# Designing a minibinder for PhnH

The target is PhnH, a protein of the phosphonate C-P lyase system in Pseudomonadota.

Target sequence: MTAPGFCVNAPLLPGFAQPEDDAQRVFRVLLDALSHPGRIHTVPLALEAPAPLATATGAAALTLCDYETPLWLQSPDAAPWLRFHTGCPLVERPAQARFALIDDPATMPALADFPQGEPEYPDRSATLLIQVADFTDDGLVWSGPGIDGETTLGVAGLPAGFWRDWQRNTGHFPLGIDLLLVAGDRIVGLPRTTTIREA

Starting binder: KRRKRSRYAALLRLALFLAFQLEIKGNDNSEEVLEKAIEKIEEELSENGDKDISSEIFEEILEEISEDVSNSSELIEKFAEFLKDI

Structure prediction before any mutation:
Amino acid sequence: MTAPGFCVNAPLLPGFAQPEDDAQRVFRVLLDALSHPGRIHTVPLALEAPAPLATATGAAALTLCDYETPLWLQSPDAAPWLRFHTGCPLVERPAQARFALIDDPATMPALADFPQGEPEYPDRSATLLIQVADFTDDGLVWSGPGIDGETTLGVAGLPAGFWRDWQRNTGHFPLGIDLLLVAGDRIVGLPRTTTIREA
Amino acid sequence: KRRKRSRYAALLRLALFLAFQLEIKGNDNSEEVLEKAIEKIEEELSENGDKDISSEIFEEILEEISEDVSNSSELIEKFAEFLKDI
């Protein structure tokens, strides 16, 4: 059903104010987040991303996505904005995704539904941006590369059984997927090499 | 007009490739080698912010890390194959 007021010519929100400089700054944040899992990073700009995208989700997508990176969207509402600013292909199946945007973790596809990489090229896998409710001081123990010993950081808003599914993902190393957890303008990296233990 | 190819997806793949290959090898210095590679990526981004990232940047990163990796010939071969996919 097409409403008369829902027109494909409606103005789109802008992307980055400084496209090249902003993308570079955001990428440094993404790389730092994945290199130091369990630390909260803040996107250093005020992007107005369309609902349901959080600021950090929109910033990461504008930085990473292009015409060669298939994108799976859980909610299609931001599809016109993403197509306009990145040119990325939007795919219907999680198994086709290079990147995925998850705005409602309670109904997300299983981690195993996304490309897991290959034994010789484990990087041929999906990276998921998952919008969570919040980060908390404790509740989970993080360990692995980029972490000195152990550290604590809790994550609110993930479905029951998520951390068991994450344990399965890390157990498939070198195969698996990597995550960027997002709350507002904050990002936490969770690569497949990071072990999570519930406290 | 067509959106410029994102160099950042390729750099993310490179960082993940290196992190995972170093973890597979289990070298004592794997975290130091990864840190060097990340610093090189950040340095190149700072110096070449709006330039297209070329295969030369990837080769410089490989050169930087190969001297510190004990059985590096296998890594070099996998990295060369990785570059064909990028």

Every structure and binding change here is computed, not measured.

## Trial 1: K4E, R5M, L11K

Problem: Binder Lys4 and Arg5 form salt bridges with target Glu20 and Glu68, while Leu11 rests on target Phe27. How do these substitutions affect binding?

Solution: They are predicted to impair it severely, leaving no reliable pose. Lost charge pairs and a lysine beside an aromatic ring could each contribute. The starting design remains the running best.

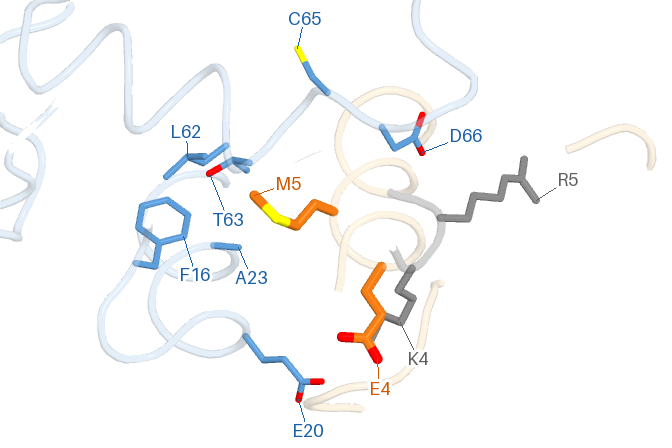
R5M and K4E overlaid on the earlier pose near target Glu20 and Asp66, with old side chains gray, new ones orange and target residues blue. These views use one predicted model apiece and draw its polar contacts as dashes; the text goes by what most predictions agree on, which may be fewer bonds.

## Trial 2: R2K, E31G

Problem: Binder Arg2 has no lasting target contact, and Glu31 only grazes target Pro145 and Gly146. What changes?

Solution: The pair is predicted to be harmless but no improvement, so it is not kept. Neither new residue holds a contact, and there was probably little to lose.

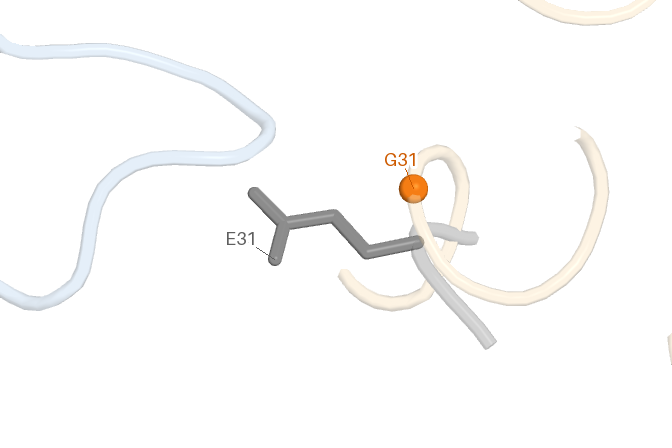
E31G, with the old binder overlaid on the new pose.

## Trial 3: Y8K, K36L, E81K

Problem: Binder Tyr8 lies against target Ala23, Gln24, Phe27 and Thr63. Lys36 makes no regular contact, and Glu81 touches target Tyr121 near Glu120. What follows?

Solution: The variant is far less likely to bind, by the model, and cannot be placed reliably. A charge in the largely nonpolar site at position 8 is a plausible cause.

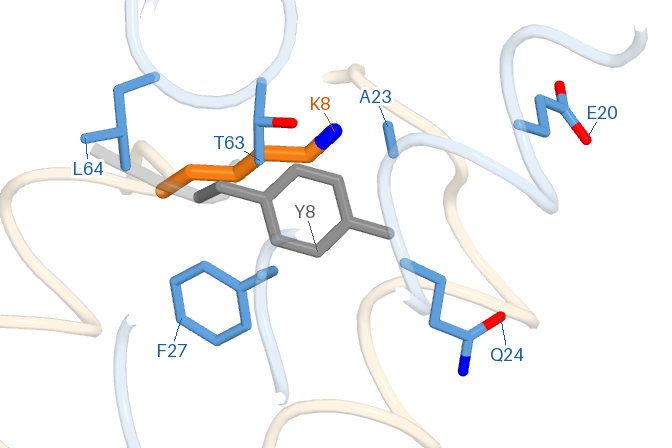
Y8K with target Ala23, Gln24, Phe27 and Thr63.

## Trial 4: Y8R, L12V, F82A

Problem: Beside Tyr8's site around target Phe27, binder Leu12 touches target Leu64 and Phe99. Phe82 touches target Asp123. How does this combination fare?

Solution: It is a poorer predicted binder, with a different pose. Arg8 pairs with target Asp66 and Glu68, while Val12 and Ala82 lose contact. The salt bridges apparently cannot replace the lost packing.

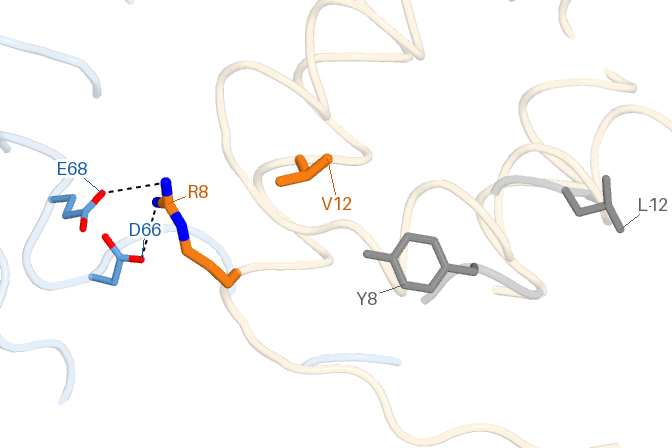
Y8R and L12V with target Asp66 and Glu68, the old binder overlaid on the new pose.

## Trial 5: L12A, E31T, D85S

Problem: Binder Leu12 meets target Leu64 and Phe99, Glu31 is peripheral, and Asp85 pairs with target Arg124. Do smaller side chains suit these positions?

Solution: Together they are expected to hurt greatly, and no dependable pose emerges. Alanine may leave a hydrophobic gap, and serine cannot keep the salt bridge.

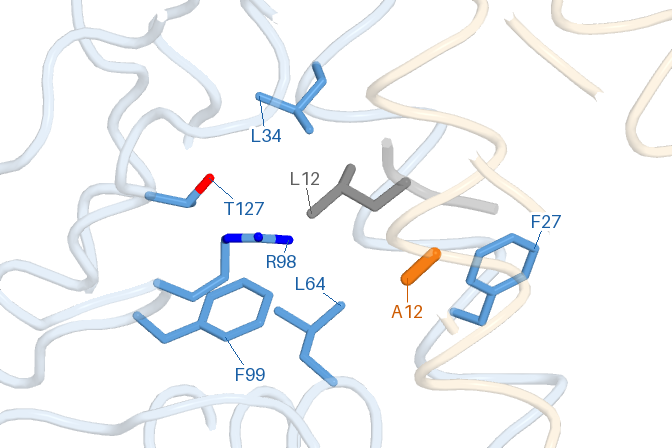
L12A with target Phe27, Leu64 and Phe99.

## Trial 6: R5K, F20R

Problem: Binder Arg5 contacts target Tyr67 and Glu68. Phe20 nestles among target Pro122, Phe173, Arg192 and Thr193. What does the swap do?

Solution: It is predicted to be harmful. The pose shifts, and Lys5 hydrogen-bonds to the target's His85 backbone. Arg20 pairs with target Asp178 but sits near Arg192, whose like charge may cancel the gain.

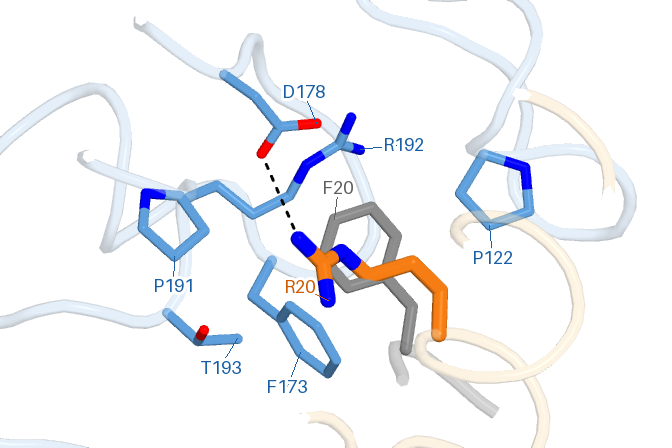
F20R with target Phe173, Asp178 and Arg192.

## Trial 7: L12R, R13E, D85E

Problem: Binder Leu12 touches target Leu64 and Phe99, while Arg13 and Asp85 pair with target Asp123 and Arg124, respectively. What is the result?

Solution: The variant is a much poorer predicted binder, without a trustworthy pose. Arg12 brings charge to a hydrophobic patch and Glu13 could repel Asp123, so either might be responsible.

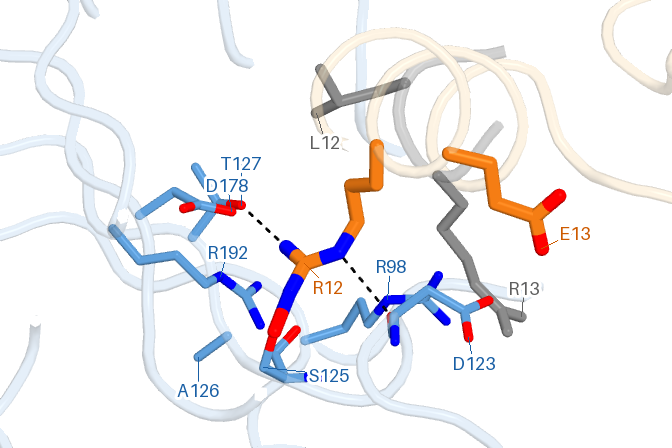
L12R and R13E with target Arg98, Asp123 and Asp178.

## Trial 8: R13L, I41D, D50S

Problem: Binder Arg13 pairs with target Asp123, Ile41 brushes target Phe27 and Leu31, and Asp50 lies against target Glu20. Which way does binding move?

Solution: It is predicted to fall sharply, with no convincing pose. Relieving repulsion at Glu20 probably cannot offset a lost salt bridge and a new charge beside nonpolar residues.

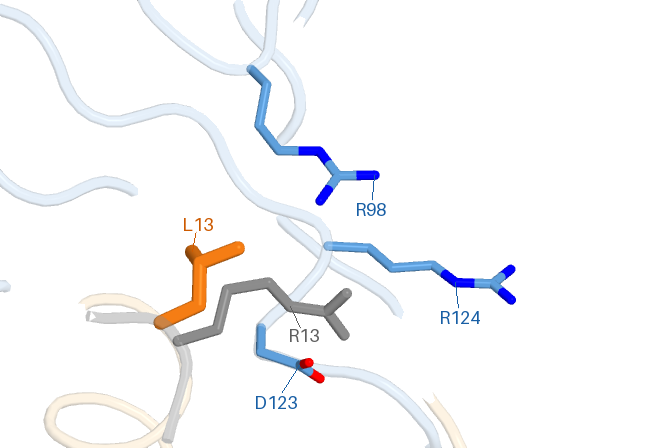
R13L with target Arg98, Asp123 and Arg124.

## Trial 9: Y8F, A9P

Problem: Binder Tyr8 covers target Ala23, Gln24, Phe27 and Thr63, and Ala9 touches target Phe99. What do these nonpolar replacements bring?

Solution: They are expected to hurt. Phe8 keeps the same partners and Pro9 adds target Leu64 and Thr69, so contacts do not explain the loss. Proline, lacking a backbone NH, may strain the binder's first helix.

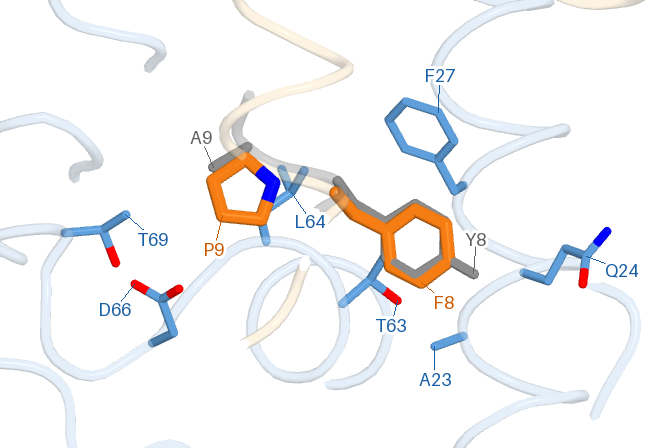
Y8F and A9P with target Phe27, Leu64 and Thr69.

## Trial 10: R13E, D50V

Problem: Binder Arg13 pairs with target Asp123 but lies near Arg124, and Asp50 neighbors target Glu20. How does rearranging these charges play out?

Solution: The design is less likely to bind, by the model. Glu13 pairs with target Arg98 but sits near Asp123, and Val50 loses contact. The pose shifts, parting binder Phe82 from Asp123, which suggests that this acidic residue prefers a positive neighbor.

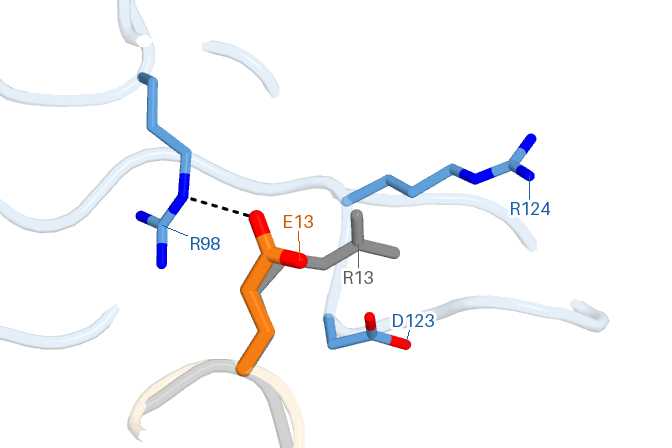
R13E with target Arg98, Asp123 and Arg124.

## Trial 11: E23W, I38E

Problem: Binder Glu23 rests on target Phe173, and Ile38 on target Leu31. What comes of these substitutions?

Solution: They are predicted to impair binding. Trp23 adds target Pro145, but Glu38 leaves Leu31, and the shifted binder loses its salt bridge from Asp85 to target Arg124. Glutamate is probably a poor partner for leucine.

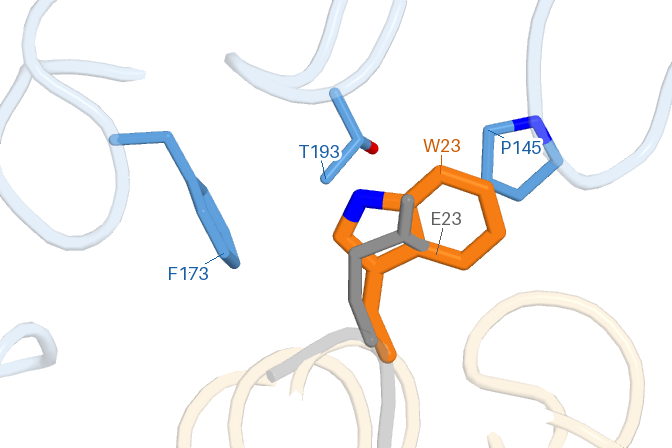
E23W with target Pro145, Phe173 and Thr193.

## Trial 12: R2K, R3A, Y8S

Problem: Binder Arg2 has no stable contact, Arg3 skims target Tyr67 and Thr86, and Tyr8 fills the site beside target Phe27. What should we expect?

Solution: The set is predicted to be very harmful, and no pose is convincing. R2K was tolerated earlier and Arg3 touches little, so suspicion falls on small, polar Ser8.

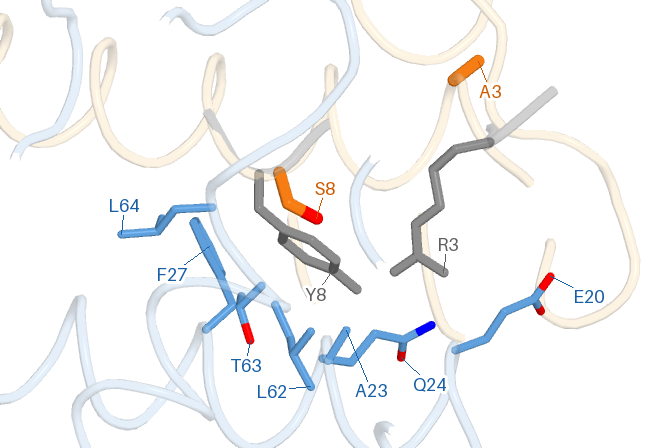
Y8S and R3A with target Ala23, Phe27 and Thr63.

## Trial 13: Y8L, F20Y

Problem: Binder Tyr8 meets target Ala23, Gln24, Phe27 and Thr63, while Phe20 meets target Pro122, Phe173, Arg192 and Thr193. How does this pair fare?

Solution: It is predicted to improve binding and becomes the running best. Leu8 keeps all its partners except Gln24. Tyr20 preserves the ring's packing and hydrogen-bonds to target Asp178, probably satisfying that acid without bringing a charge near Arg192. Neither substitution is tested alone, so the credit stays shared.

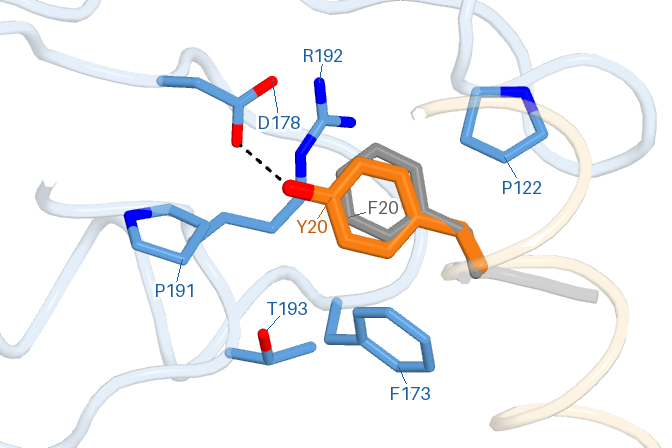
F20Y with target Pro122, Phe173, Asp178 and Arg192.

## Trial 14: A9D, L12M, E81K

Problem: Binder Ala9 touches target Phe99, and Leu12 touches Leu64 and Phe99. In the running best, Glu81 rests on target Tyr121 and pairs with Arg124. What happens?

Solution: The variant is more likely to bind, by the model, and all three substitutions join the running best. Asp9 keeps Phe99, adds target Thr69 and forms a salt bridge with Arg98. Flexible Met12 trades Phe99 for target Phe27, Leu30 and Leu34, keeping Leu64. These gains plausibly outweigh the salt bridge lost by Lys81, which still touches Tyr121.

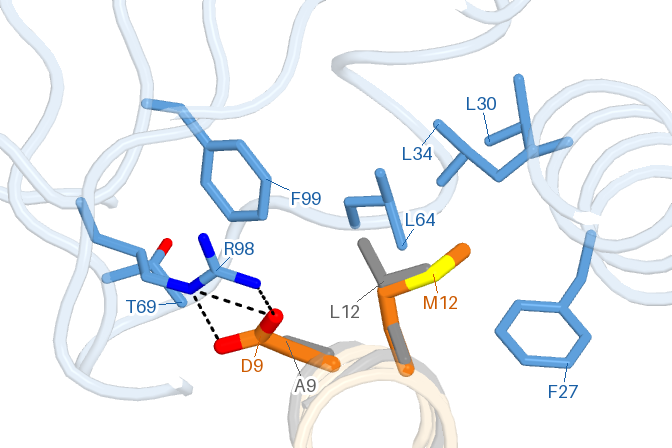
L12M and A9D with target Phe27, Leu30, Leu34 and Arg98.

## Trial 15: S30T, E31V, K51R

Problem: Binder Ser30 and Lys51 lack lasting contacts, and Glu31 grazes target Pro145 and Gly146. Do these outlying positions matter?

Solution: The substitutions are expected to hurt badly. The new residues touch the target lightly at most, which explains little. Elsewhere, binder Leu45 loses target Phe27 and Arg28, and Ser46 loses its hydrogen bond to Arg28, so the effect may be indirect.

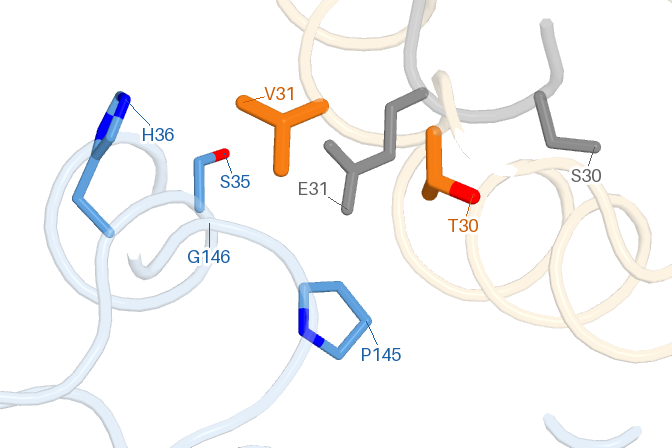
E31V and S30T with target Ser35, His36, Pro145 and Gly146.

## Trial 16: M12F, E31V

Problem: Binder Met12 lies among target Phe27, Leu30, Leu34 and Leu64, with Glu31 at the fringe. What do a ring and a branched side chain do here?

Solution: They give a poorer predicted binder. Phe12 gains target Leu31 and Thr127 but loses Leu30, and Val31 holds no contact. A rigid ring may fit less well, though E31V also appears in the previous loss.

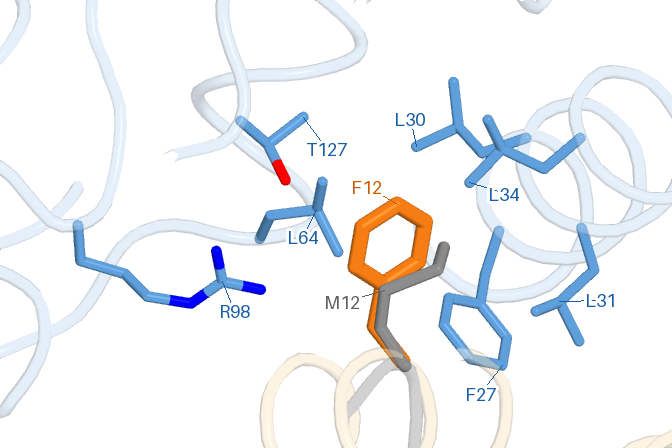
M12F with target Phe27, Leu30, Leu31 and Thr127.

## Trial 17: L16M, E42F, F82Y

Problem: Binder Leu16 now only brushes target Arg98, Asp123, Thr127 and Asp178, and Glu42 skims target Arg28 and Leu31. Phe82 rests on Asp123. What is the effect?

Solution: It is predicted to be severely harmful. Met16 reaches target Leu34, Phe42 meets Arg28, and Tyr82 hydrogen-bonds to Asp123. However, the pose shifts, separating binder Ser6 from target Asp66 and Met12 from Leu30. The new contacts seem to cost established ones.

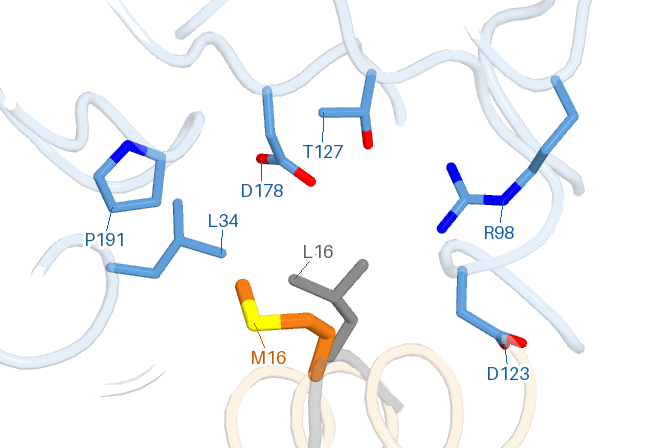
L16M with target Leu34, Asp123, Thr127 and Asp178.

## Trial 18: E31A, D50K

Problem: Binder Glu31 grazes target Pro145 and Gly146, and Asp50 lightly touches target Glu20. How does replacing both acids turn out?

Solution: The variant is much less likely to bind, by the model. Both new residues touch only lightly, and Lys50 forms no salt bridge. Binder Ser6, Met12 and Ser46 lose target Asp66, Leu30 and Arg28, respectively, perhaps outweighing new contacts around target His36.

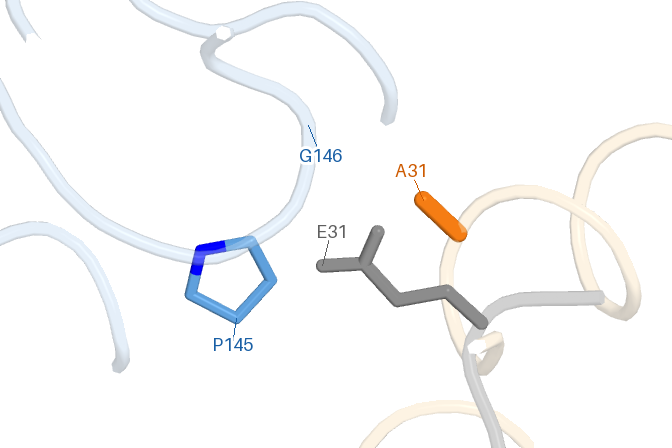
E31A with target Pro145 and Gly146.

## What PhnH wants from a binder

The overall best comes from trial 14. It carries Y8L, A9D, L12M, F20Y and E81K, and is a far better predicted binder than the start, with a confidently modelled interface.

Final binder: KRRKRSRLDALMRLALFLAYQLEIKGNDNSEEVLEKAIEKIEEELSENGDKDISSEIFEEILEEISEDVSNSSELIEKFAKFLKDI

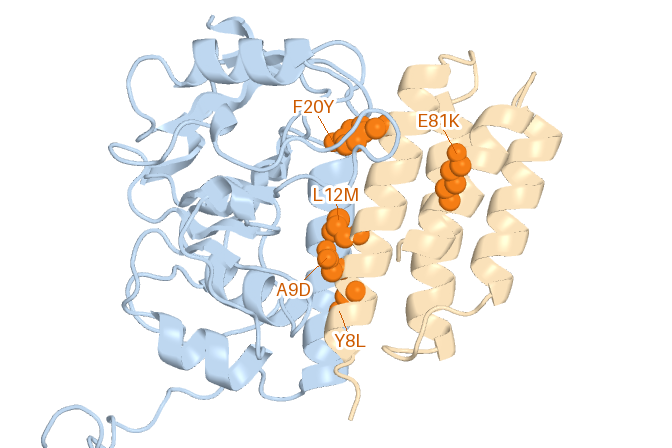
The final complex, with the target pale blue, the binder pale orange and substituted side chains as orange spheres.

The predictions favor a hydrophobic face around target Phe27, made of binder Leu8, Leu11, Met12 and Leu45, with Ile38 covering target Leu31. At position 20 they favor tyrosine, which lies against target Phe173 and hydrogen-bonds to Asp178. Around these anchors they favor matched charges: binder Asp9 with target Arg98, Arg13 with Asp123, and Asp85 with Arg124. The hydrogen bonds from binder Ser6 to target Asp66 and Ser46 to Arg28 also appear worth preserving.

The predictions disfavor charged or small side chains at binder positions 8 and 12, proline at 9, arginine at 20, and replacing Arg13. Because substitutions come in groups, these preferences are inferences. Even outlying changes deserve care, since a new contact can come at the expense of the rest of the interface.